Side-chain swaps in a nanobody against the DNAJC11 J domain

The target is the J domain of mouse DnaJ homolog subfamily C member 11.

Target sequence: DYYSLLNVRREASSEELKAAYRRLCMLYHPDKHRDPELKSQAERLFNLVHQAYEVLSDPQTRAIYDIYG

Starting nanobody, numbered sequentially along the chain: EVQLVESGGGLVQPGGSLRLSCTASGMDSSNYMMGWYRQAPGNQRELAATITSHGLPIYADSVKGRFTISRDKNTVYLQMNSLKPEDTAVYYCHLRLMLSIDNAEEYWGQGTQVTVSS

Folding the sequences together gives this model.
């Protein structure tokens, strides 16, 4: 669930989505992790968060996602 | 600057197939989704299909199961099968480039006519 990945409600506004995305990108940025295992995990989470935001930040794809998931 | 070069389109009979392609250039990154919108006369432009920067295809309900979008680097293809008269429209290549968290830019092709008629 993309909303769960961003830690926001389904009703989140565009501003709330943007703020959540910014916060999680800073948290999971791969450059902040030196341990190879932690870096790999952070990269995977970073990519999942980006995928969620890409779809939810566009009104057209968000509308489709809200219907079909 | 971002540029989109479309090809494909034309006249086909109901039940026929067409393949559209669009090649993008000028992006500073691969952080973009790319796909096709369409506009029939008298209607608003609507999303037909798009593919995300990480390869997830997204389809409007009206084309699901009949259209297949795919991406090879900076080129997207729309395979349109089982075409119906209601698919008649101008199809516009569309690219949404994520410049930053707060900034996205959208680019549009010139459009190509698809006509489905007996």
């Amino acid at each position: 669930d993309y909303y769960s990945l961003l830690n926001v409600r389904r009703e989140a506004s565009s501003e709330e989505l943007k703020a959540a995305y910014r916060r999680l990108c800073m948290l999971y940025h791969p450059d902040k992790h030196r341990d190879p295992e932690l870096k790999s995990q952070a990269e995977r989470l970073f990519n999942l968060v980006h995928q969620a935001y890409e779809v939810l930040s566009d009104p057209q794809t968000r509308a489709i996602y809200d219907i079909y998931g | 600057e971002v540029q989109l070069v479309e090809s494909g389109g034309g006249l086909v009979q109901p039940g026929g197939s067409l393949r559209l392609s669009c090649t993008a250039s000028g992006m500073d990154s691969s952080n973009y989704m790319m796909g096709w919108y369409r506009q029939a006369p008298g209607n608003q432009r609507e999303l037909a299909a798009t593919i995300t920067s990480h390869g997830l295809p997204i389809y409007a309900d009206s084309v699901k199961g009949r259209f297949t979008i795919s991406r090879d680097k900076n080129t997207v293809y729309l395979q349109m099968n089982s075409l119906k008269p209601e698919d008649t429209a101008v199809y516009y290549c569309h690219l949404r480039l994520m410049l930053s968290i707060d900034n996205a830019e959208e680019y549009w092709g010139q459009g190509t006519q698809v006509t489905v008629s007996s």

All structures and binding effects described here are computed predictions, not measurements.

In round 1, what do R96A and I101V do to the starting nanobody, our first reference?

Result: The variant ranks far lower. In the reference's CDR3, Arg96 hydrogen-bonds to target Ser57 and rests against Asp58, while Ile101 lies against target Lys18, Tyr21 and Arg22. Shortening both may weaken two footholds, but no reliable bound structure emerges.

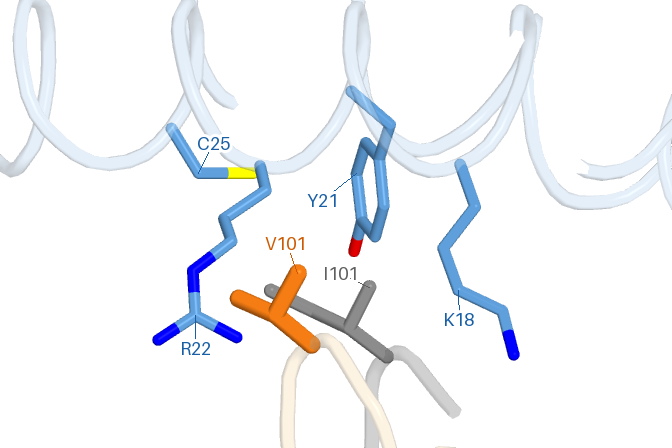
I101V beside target Lys18, Tyr21, Arg22 and Cys25, with the old side chain gray, the new one orange and target residues blue. In every panel, a dashed line is a polar contact in that particular model; the discussion ignores those that don't recur across predictions.

What if round 2 puts polar residues there, with R96T and I101N?

Result: This is a far poorer predicted binder, again without a dependable pose. Threonine lacks arginine's reach and charge, and asparagine lacks isoleucine's greasy surface; either could matter.

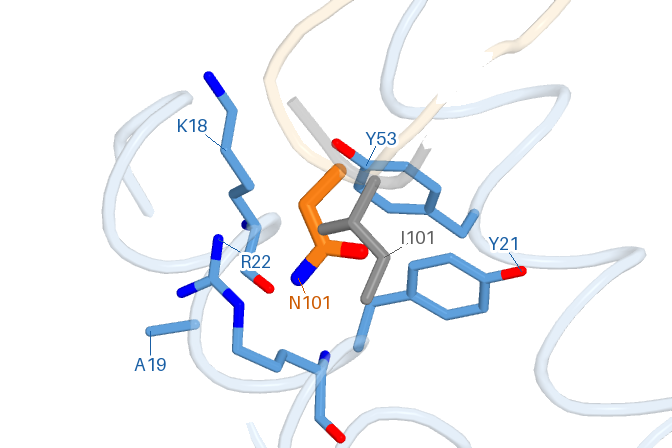
I101N, laid onto the earlier design's pose, near target Lys18, Tyr21, Arg22 and Tyr53.

How do M33R and I58L fare in round 3?

Result: They are predicted to stabilize the complex and make the new reference. In CDR1, Met33 lay against target Glu54; Arg33 forms a salt bridge with target Asp58 and touches Thr61. Binder Arg96 also bridges to Asp58, giving up its bond to Ser57. In CDR2, Leu58 keeps isoleucine's contacts with target Val55, Thr61 and Ile64, so charge pairing seems the likelier source of the gain.

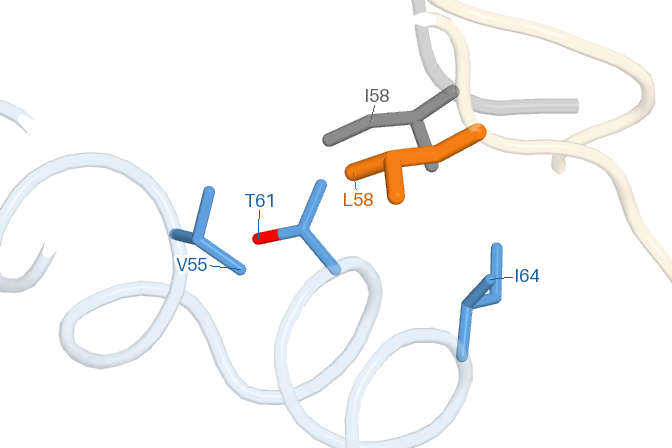
I58L beside target Val55, Thr61 and Ile64.

What happens with S53Y and I101V in round 4?

Result: The design ranks far lower. Tyrosine at CDR2 position 53 reaches target His50 and keeps the backbone hydrogen bond to Glu54, but loses serine's side-chain bond to it. Binder Val101 retains isoleucine's partners, which points tentatively to the serine's loss.

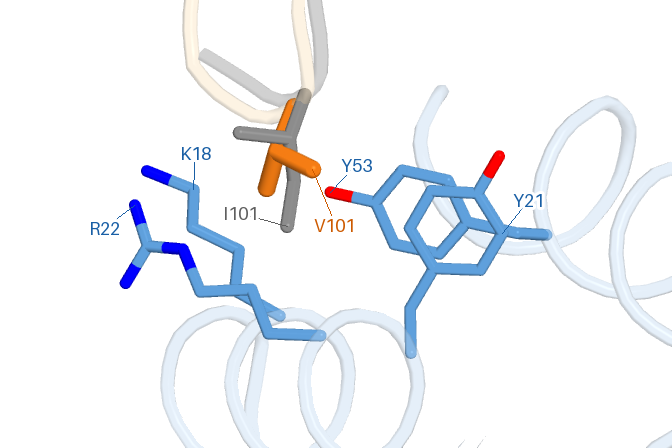
I101V beside target Lys18, Tyr21, Arg22 and Tyr53.

Round 5 introduces two phenylalanines, Y59F and D102F. What follows?

Result: The pair is predicted to destabilize the complex greatly. In CDR3, Asp102 formed salt bridges with target Lys18 and Arg22; phenylalanine touches both but cannot offset their charge, probably the main cost. Binder position 59 only grazes the target either way.

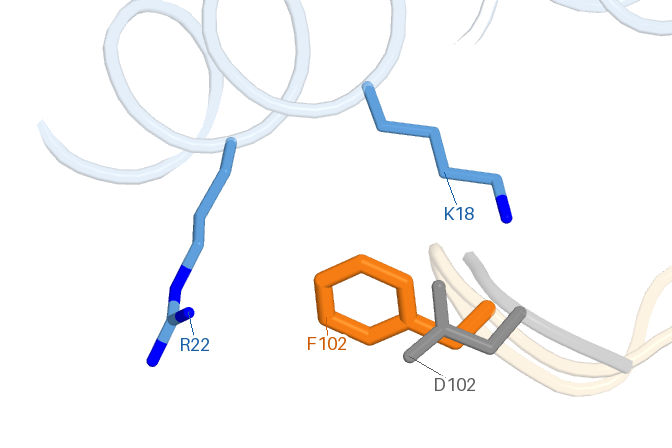
D102F beside target Lys18 and Arg22.

Where do N31D and I101P leave the design in round 6?

Result: It is a better predicted binder and becomes the reference. In CDR1, Asp31 keeps asparagine's hydrogen bond to target His50, though it sits near the like-charged Glu54. Binder Pro101 lets go of target Lys18 but still meets Tyr21, Arg22 and Tyr53. The contacts show no obvious gain; proline may stiffen the loop in a useful shape.

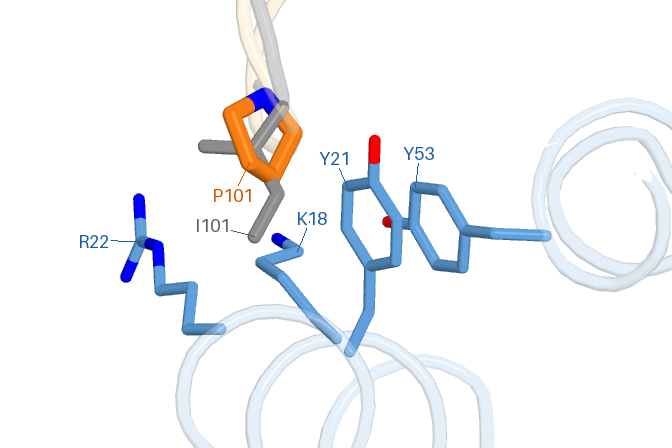
I101P beside target Lys18, Tyr21, Arg22 and Tyr53.

What comes of L56R and D102L in round 7?

Result: The variant ranks far lower. In CDR2, Leu56 only brushed the target, whereas Arg56 hydrogen-bonds to target Tyr2 and the Gly69 backbone. Binder Leu102, however, forfeits the salt bridges to target Lys18 and Arg22, and binder Arg96 loses its bridge to Asp58. These losses seem to outweigh the new bonds.

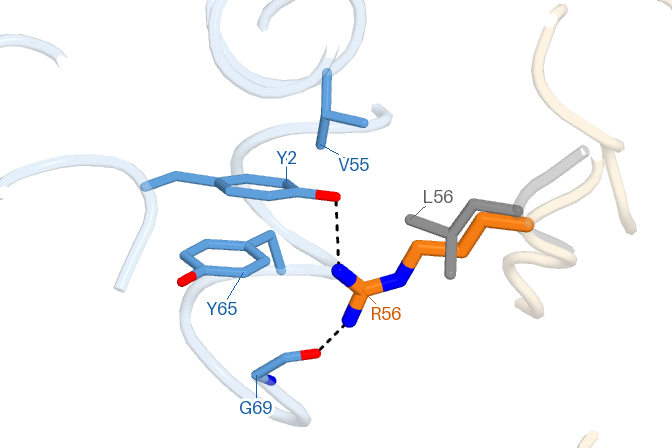
L56R beside target Tyr2, Val55, Tyr65 and Gly69.

In round 8, how does CDR3 respond to R96N and M98L?

Result: The outcome is a far poorer predicted binder with no trustworthy pose. Binder Arg96 paired with target Asp58, and binder Met98 covered target Tyr53 and Glu54. Leucine stays hydrophobic, so the short, neutral asparagine is the stronger suspect.

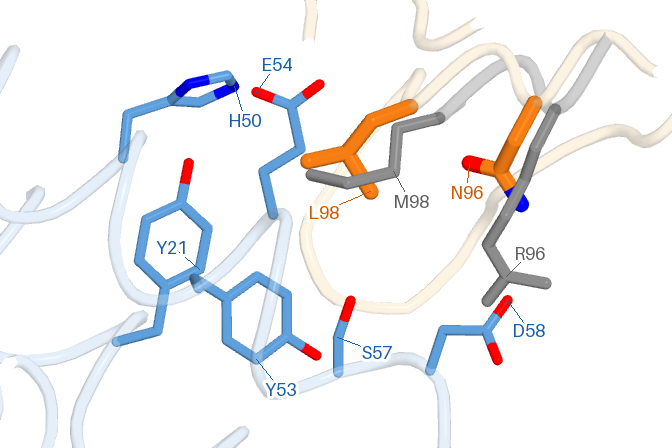
M98L and R96N near target Tyr53, Glu54, Ser57 and Asp58.

What about two CDR3 isoleucines, M98I and A104I, in round 9?

Result: The design ranks higher and takes over as the reference. Binder Ile98 keeps methionine's contacts and adds target Tyr21, plausibly fitting the aromatic patch more snugly. Binder Ile104 grazes target Ser57, where alanine made no lasting contact. Elsewhere, binder Arg33 gains a backbone hydrogen bond to target Glu54, and binder Asp31 loses its bond to His50.

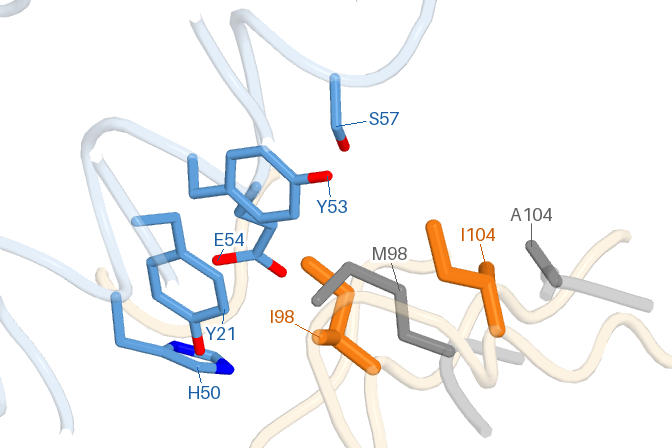
M98I and A104I near target Tyr21, Tyr53, Glu54 and Ser57.

Round 10 combines H54R and E105P. What is the effect?

Result: They are predicted to destabilize the complex. In CDR2, His54 hydrogen-bonded to target Gln51; arginine reaches Asn47 and His50 instead, while binder Arg33 loses its hold on target Thr61. Binder position 105 makes no lasting contact, though proline could distort CDR3.

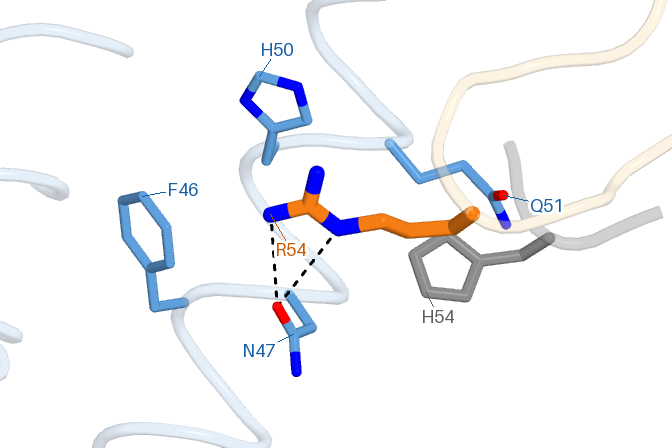
H54R near target Asn47, His50 and Gln51.

How do Y32P and R96G perform in round 11?

Result: The variant ranks far lower. Binder Gly96 abandons arginine's hydrogen bonds to target Ser57 and its contact with Asp58, a likely cause. In CDR1, Pro32 loses only tyrosine's light touch on target Glu54, but may also reshape the loop.

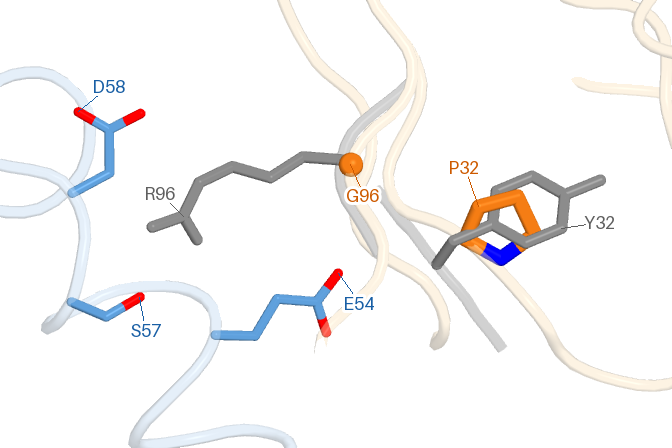
R96G and Y32P near target Glu54, Ser57 and Asp58.

What if round 12 pairs H54R with L56V?

Result: The design ranks about level with the reference, which stays. Binder Arg54 again bonds to target Asn47, this time still touching Gln51, and binder position 56 moves from target Tyr2 to Gln51. Arginine therefore seems tolerable here, hinting that proline contributed in round 10.

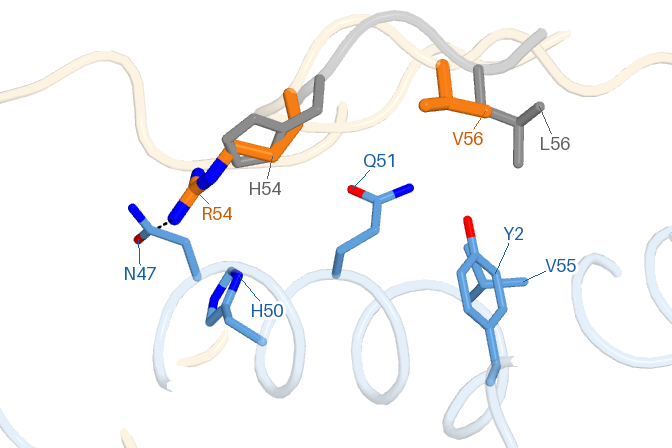
H54R and L56V near target Tyr2, Asn47 and Gln51.

What do Y32W and T50S bring in round 13?

Result: They give a far poorer predicted binder, with no convincing pose. Binder Tyr32 and Thr50 only skimmed target Glu54 and Thr61, respectively, so the contacts leave the drop unexplained.

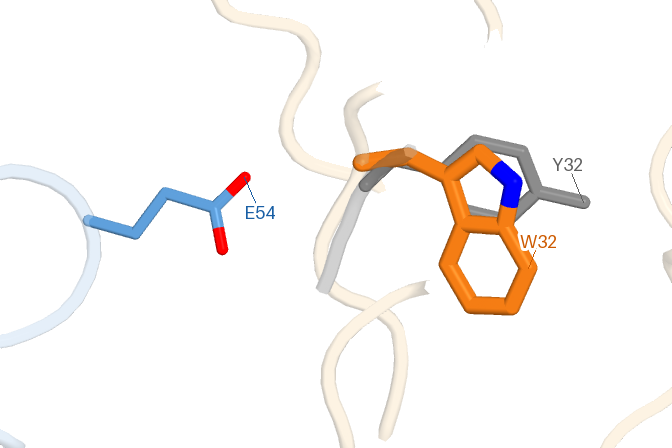
Y32W near target Glu54.

In round 14, how does CDR2 take T52D and L56F?

Result: The swaps are predicted to destabilize the complex severely. Binder Thr52 lightly touched target Glu54; aspartate bonds to Gln51 but puts a negative charge beside Glu54. Binder Ser53 loses its hydrogen bonds to that glutamate, consistent with repulsion. Binder Phe56 gives up leucine's contact with target Tyr2 and merely grazes Gln51.

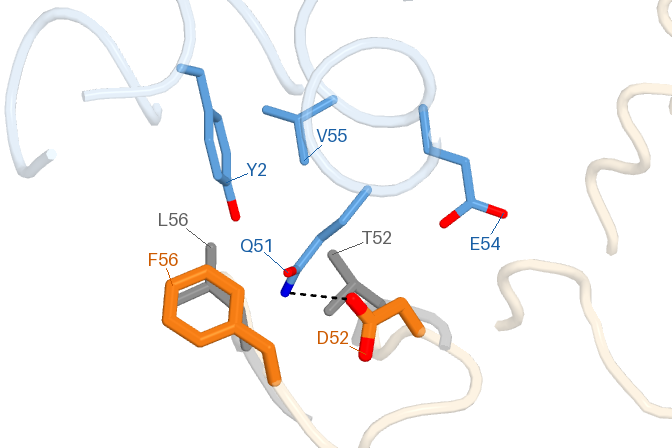
T52D and L56F near target Tyr2, Gln51, Glu54 and Val55.

Where does round 15 land with S53G and I104P?

Result: It ranks far lower. Binder Gly53 loses both the side-chain and backbone bonds to target Glu54, echoing round 4. Binder Pro104 no longer reaches target Ser57 and may disturb CDR3, since binder Ile98 also slips off target Tyr21.

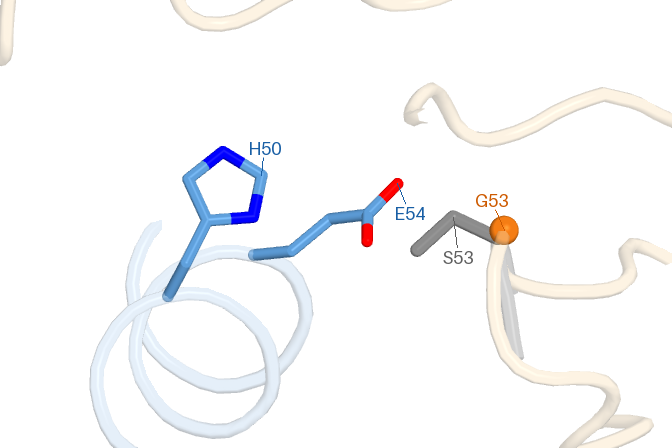
S53G near target His50 and Glu54.

What changes with Y59P and P101L in round 16?

Result: The variant is a poorer predicted binder. Binder Leu101 keeps target Arg22 but trades Tyr21 for Lys18, and binder Arg96 loosens its grip on target Ser57 and Asp58. Binder Pro59 remains marginal to the interface, though it could strain the backbone.

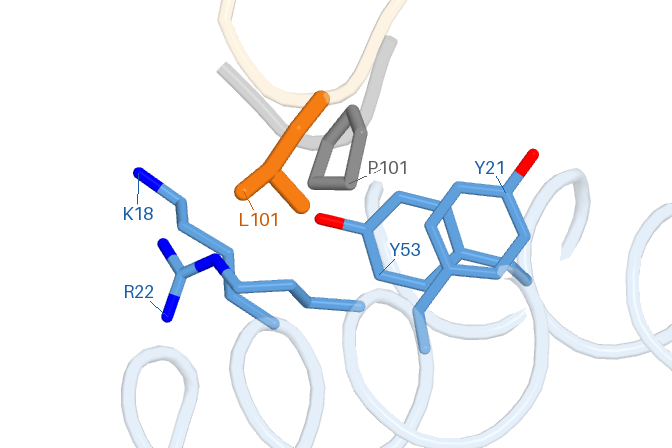
P101L beside target Lys18, Tyr21, Arg22 and Tyr53.

Round 17 shortens two CDR3 side chains with R96T and I98V. How does that go?

Result: The design ranks far lower. Binder Thr96 holds neither of arginine's partners, target Ser57 and Asp58. Binder Val98 keeps target Tyr53 but loses Tyr21 and Glu54. Both appear too short.

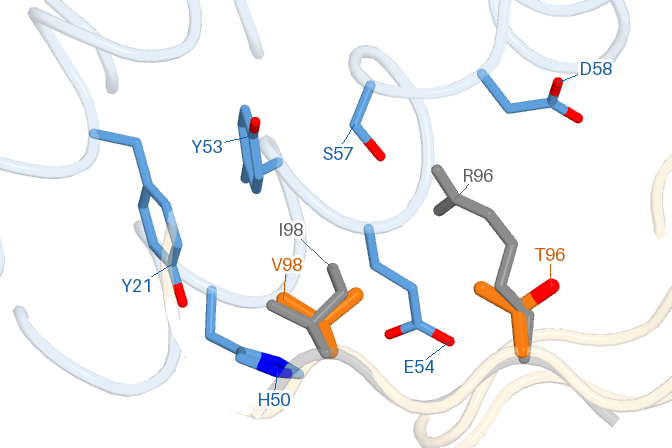
I98V and R96T near target Tyr21, Tyr53, Ser57 and Asp58.

What is the effect of T52N and I98S in round 18?

Result: This is a far poorer predicted binder, and its pose is uncertain. Binder Thr52 had little contact to lose, whereas serine at 98 probably cannot replace isoleucine's nonpolar cover over target Tyr21 and Tyr53.

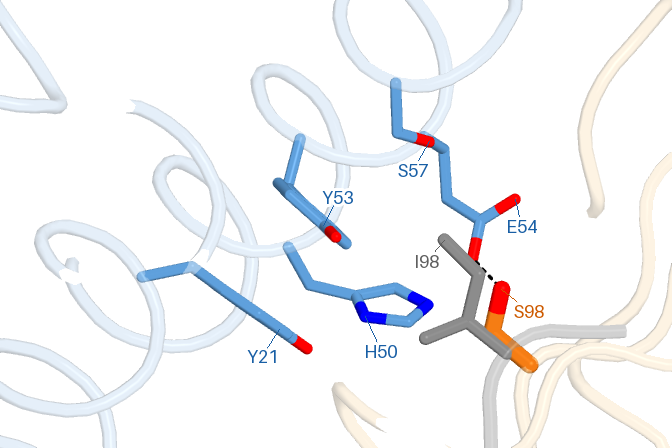
I98S near target Tyr21, Tyr53 and Glu54.

How do R96S and D102W turn out in round 19?

Result: They are predicted to destabilize the complex greatly. Binder Ser96 loses target Ser57 and Asp58. Binder Trp102 lies against target Arg22 and Met26 in place of the salt bridges to Lys18 and Arg22. The bridge from binder Arg33 to target Asp58 goes too, so charge pairing suffers at both sites.

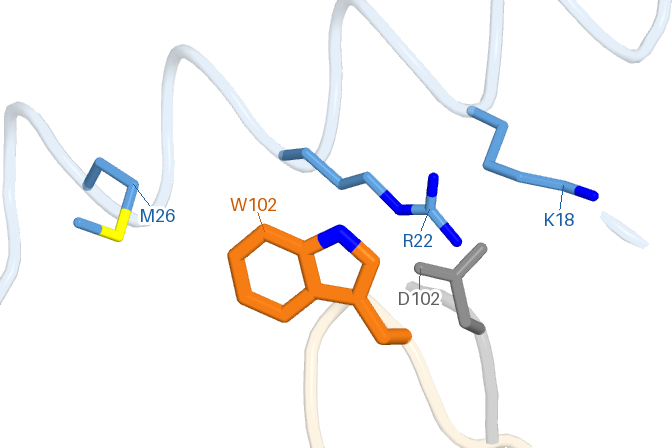
D102W beside target Lys18, Arg22 and Met26.

The best design overall is the round 9 reference, carrying N31D, M33R, I58L, M98I, I101P and A104I. It ranks far higher than the start, and its interface is predicted with confidence.

Final sequence: EVQLVESGGGLVQPGGSLRLSCTASGMDSSDYRMGWYRQAPGNQRELAATITSHGLPLYADSVKGRFTISRDKNTVYLQMNSLKPEDTAVYYCHLRLILSPDNIEEYWGQGTQVTVSS

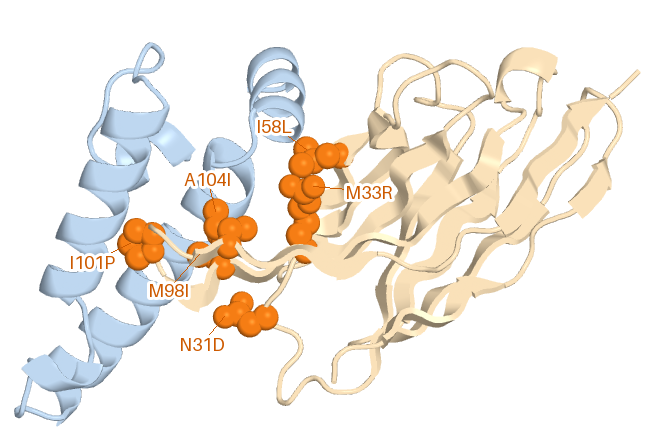
The final complex, with the target pale blue, the binder pale orange and side chains that differ from the start as orange spheres.

Because swaps came in pairs, each position's role is an inference. The predictions favor complementary charges: binder Arg33 and Arg96 around target Ser57 and Asp58, and binder Asp102 against target Lys18 and Arg22. They favor nonpolar side chains nearby, with binder Ile98 over target Tyr21 and Tyr53, Pro101 against target Tyr21 and Arg22, and Leu58 on target Val55, Thr61 and Ile64. Target Glu54 appears to want the small hydrogen-bonding serine at binder position 53, while binder position 54 is more forgiving.

The predictions disfavor short, neutral replacements for binder Arg96, hydrophobic replacements for binder Asp102, smaller side chains at binder position 98, and a negative charge at binder position 52, beside the target's Glu54.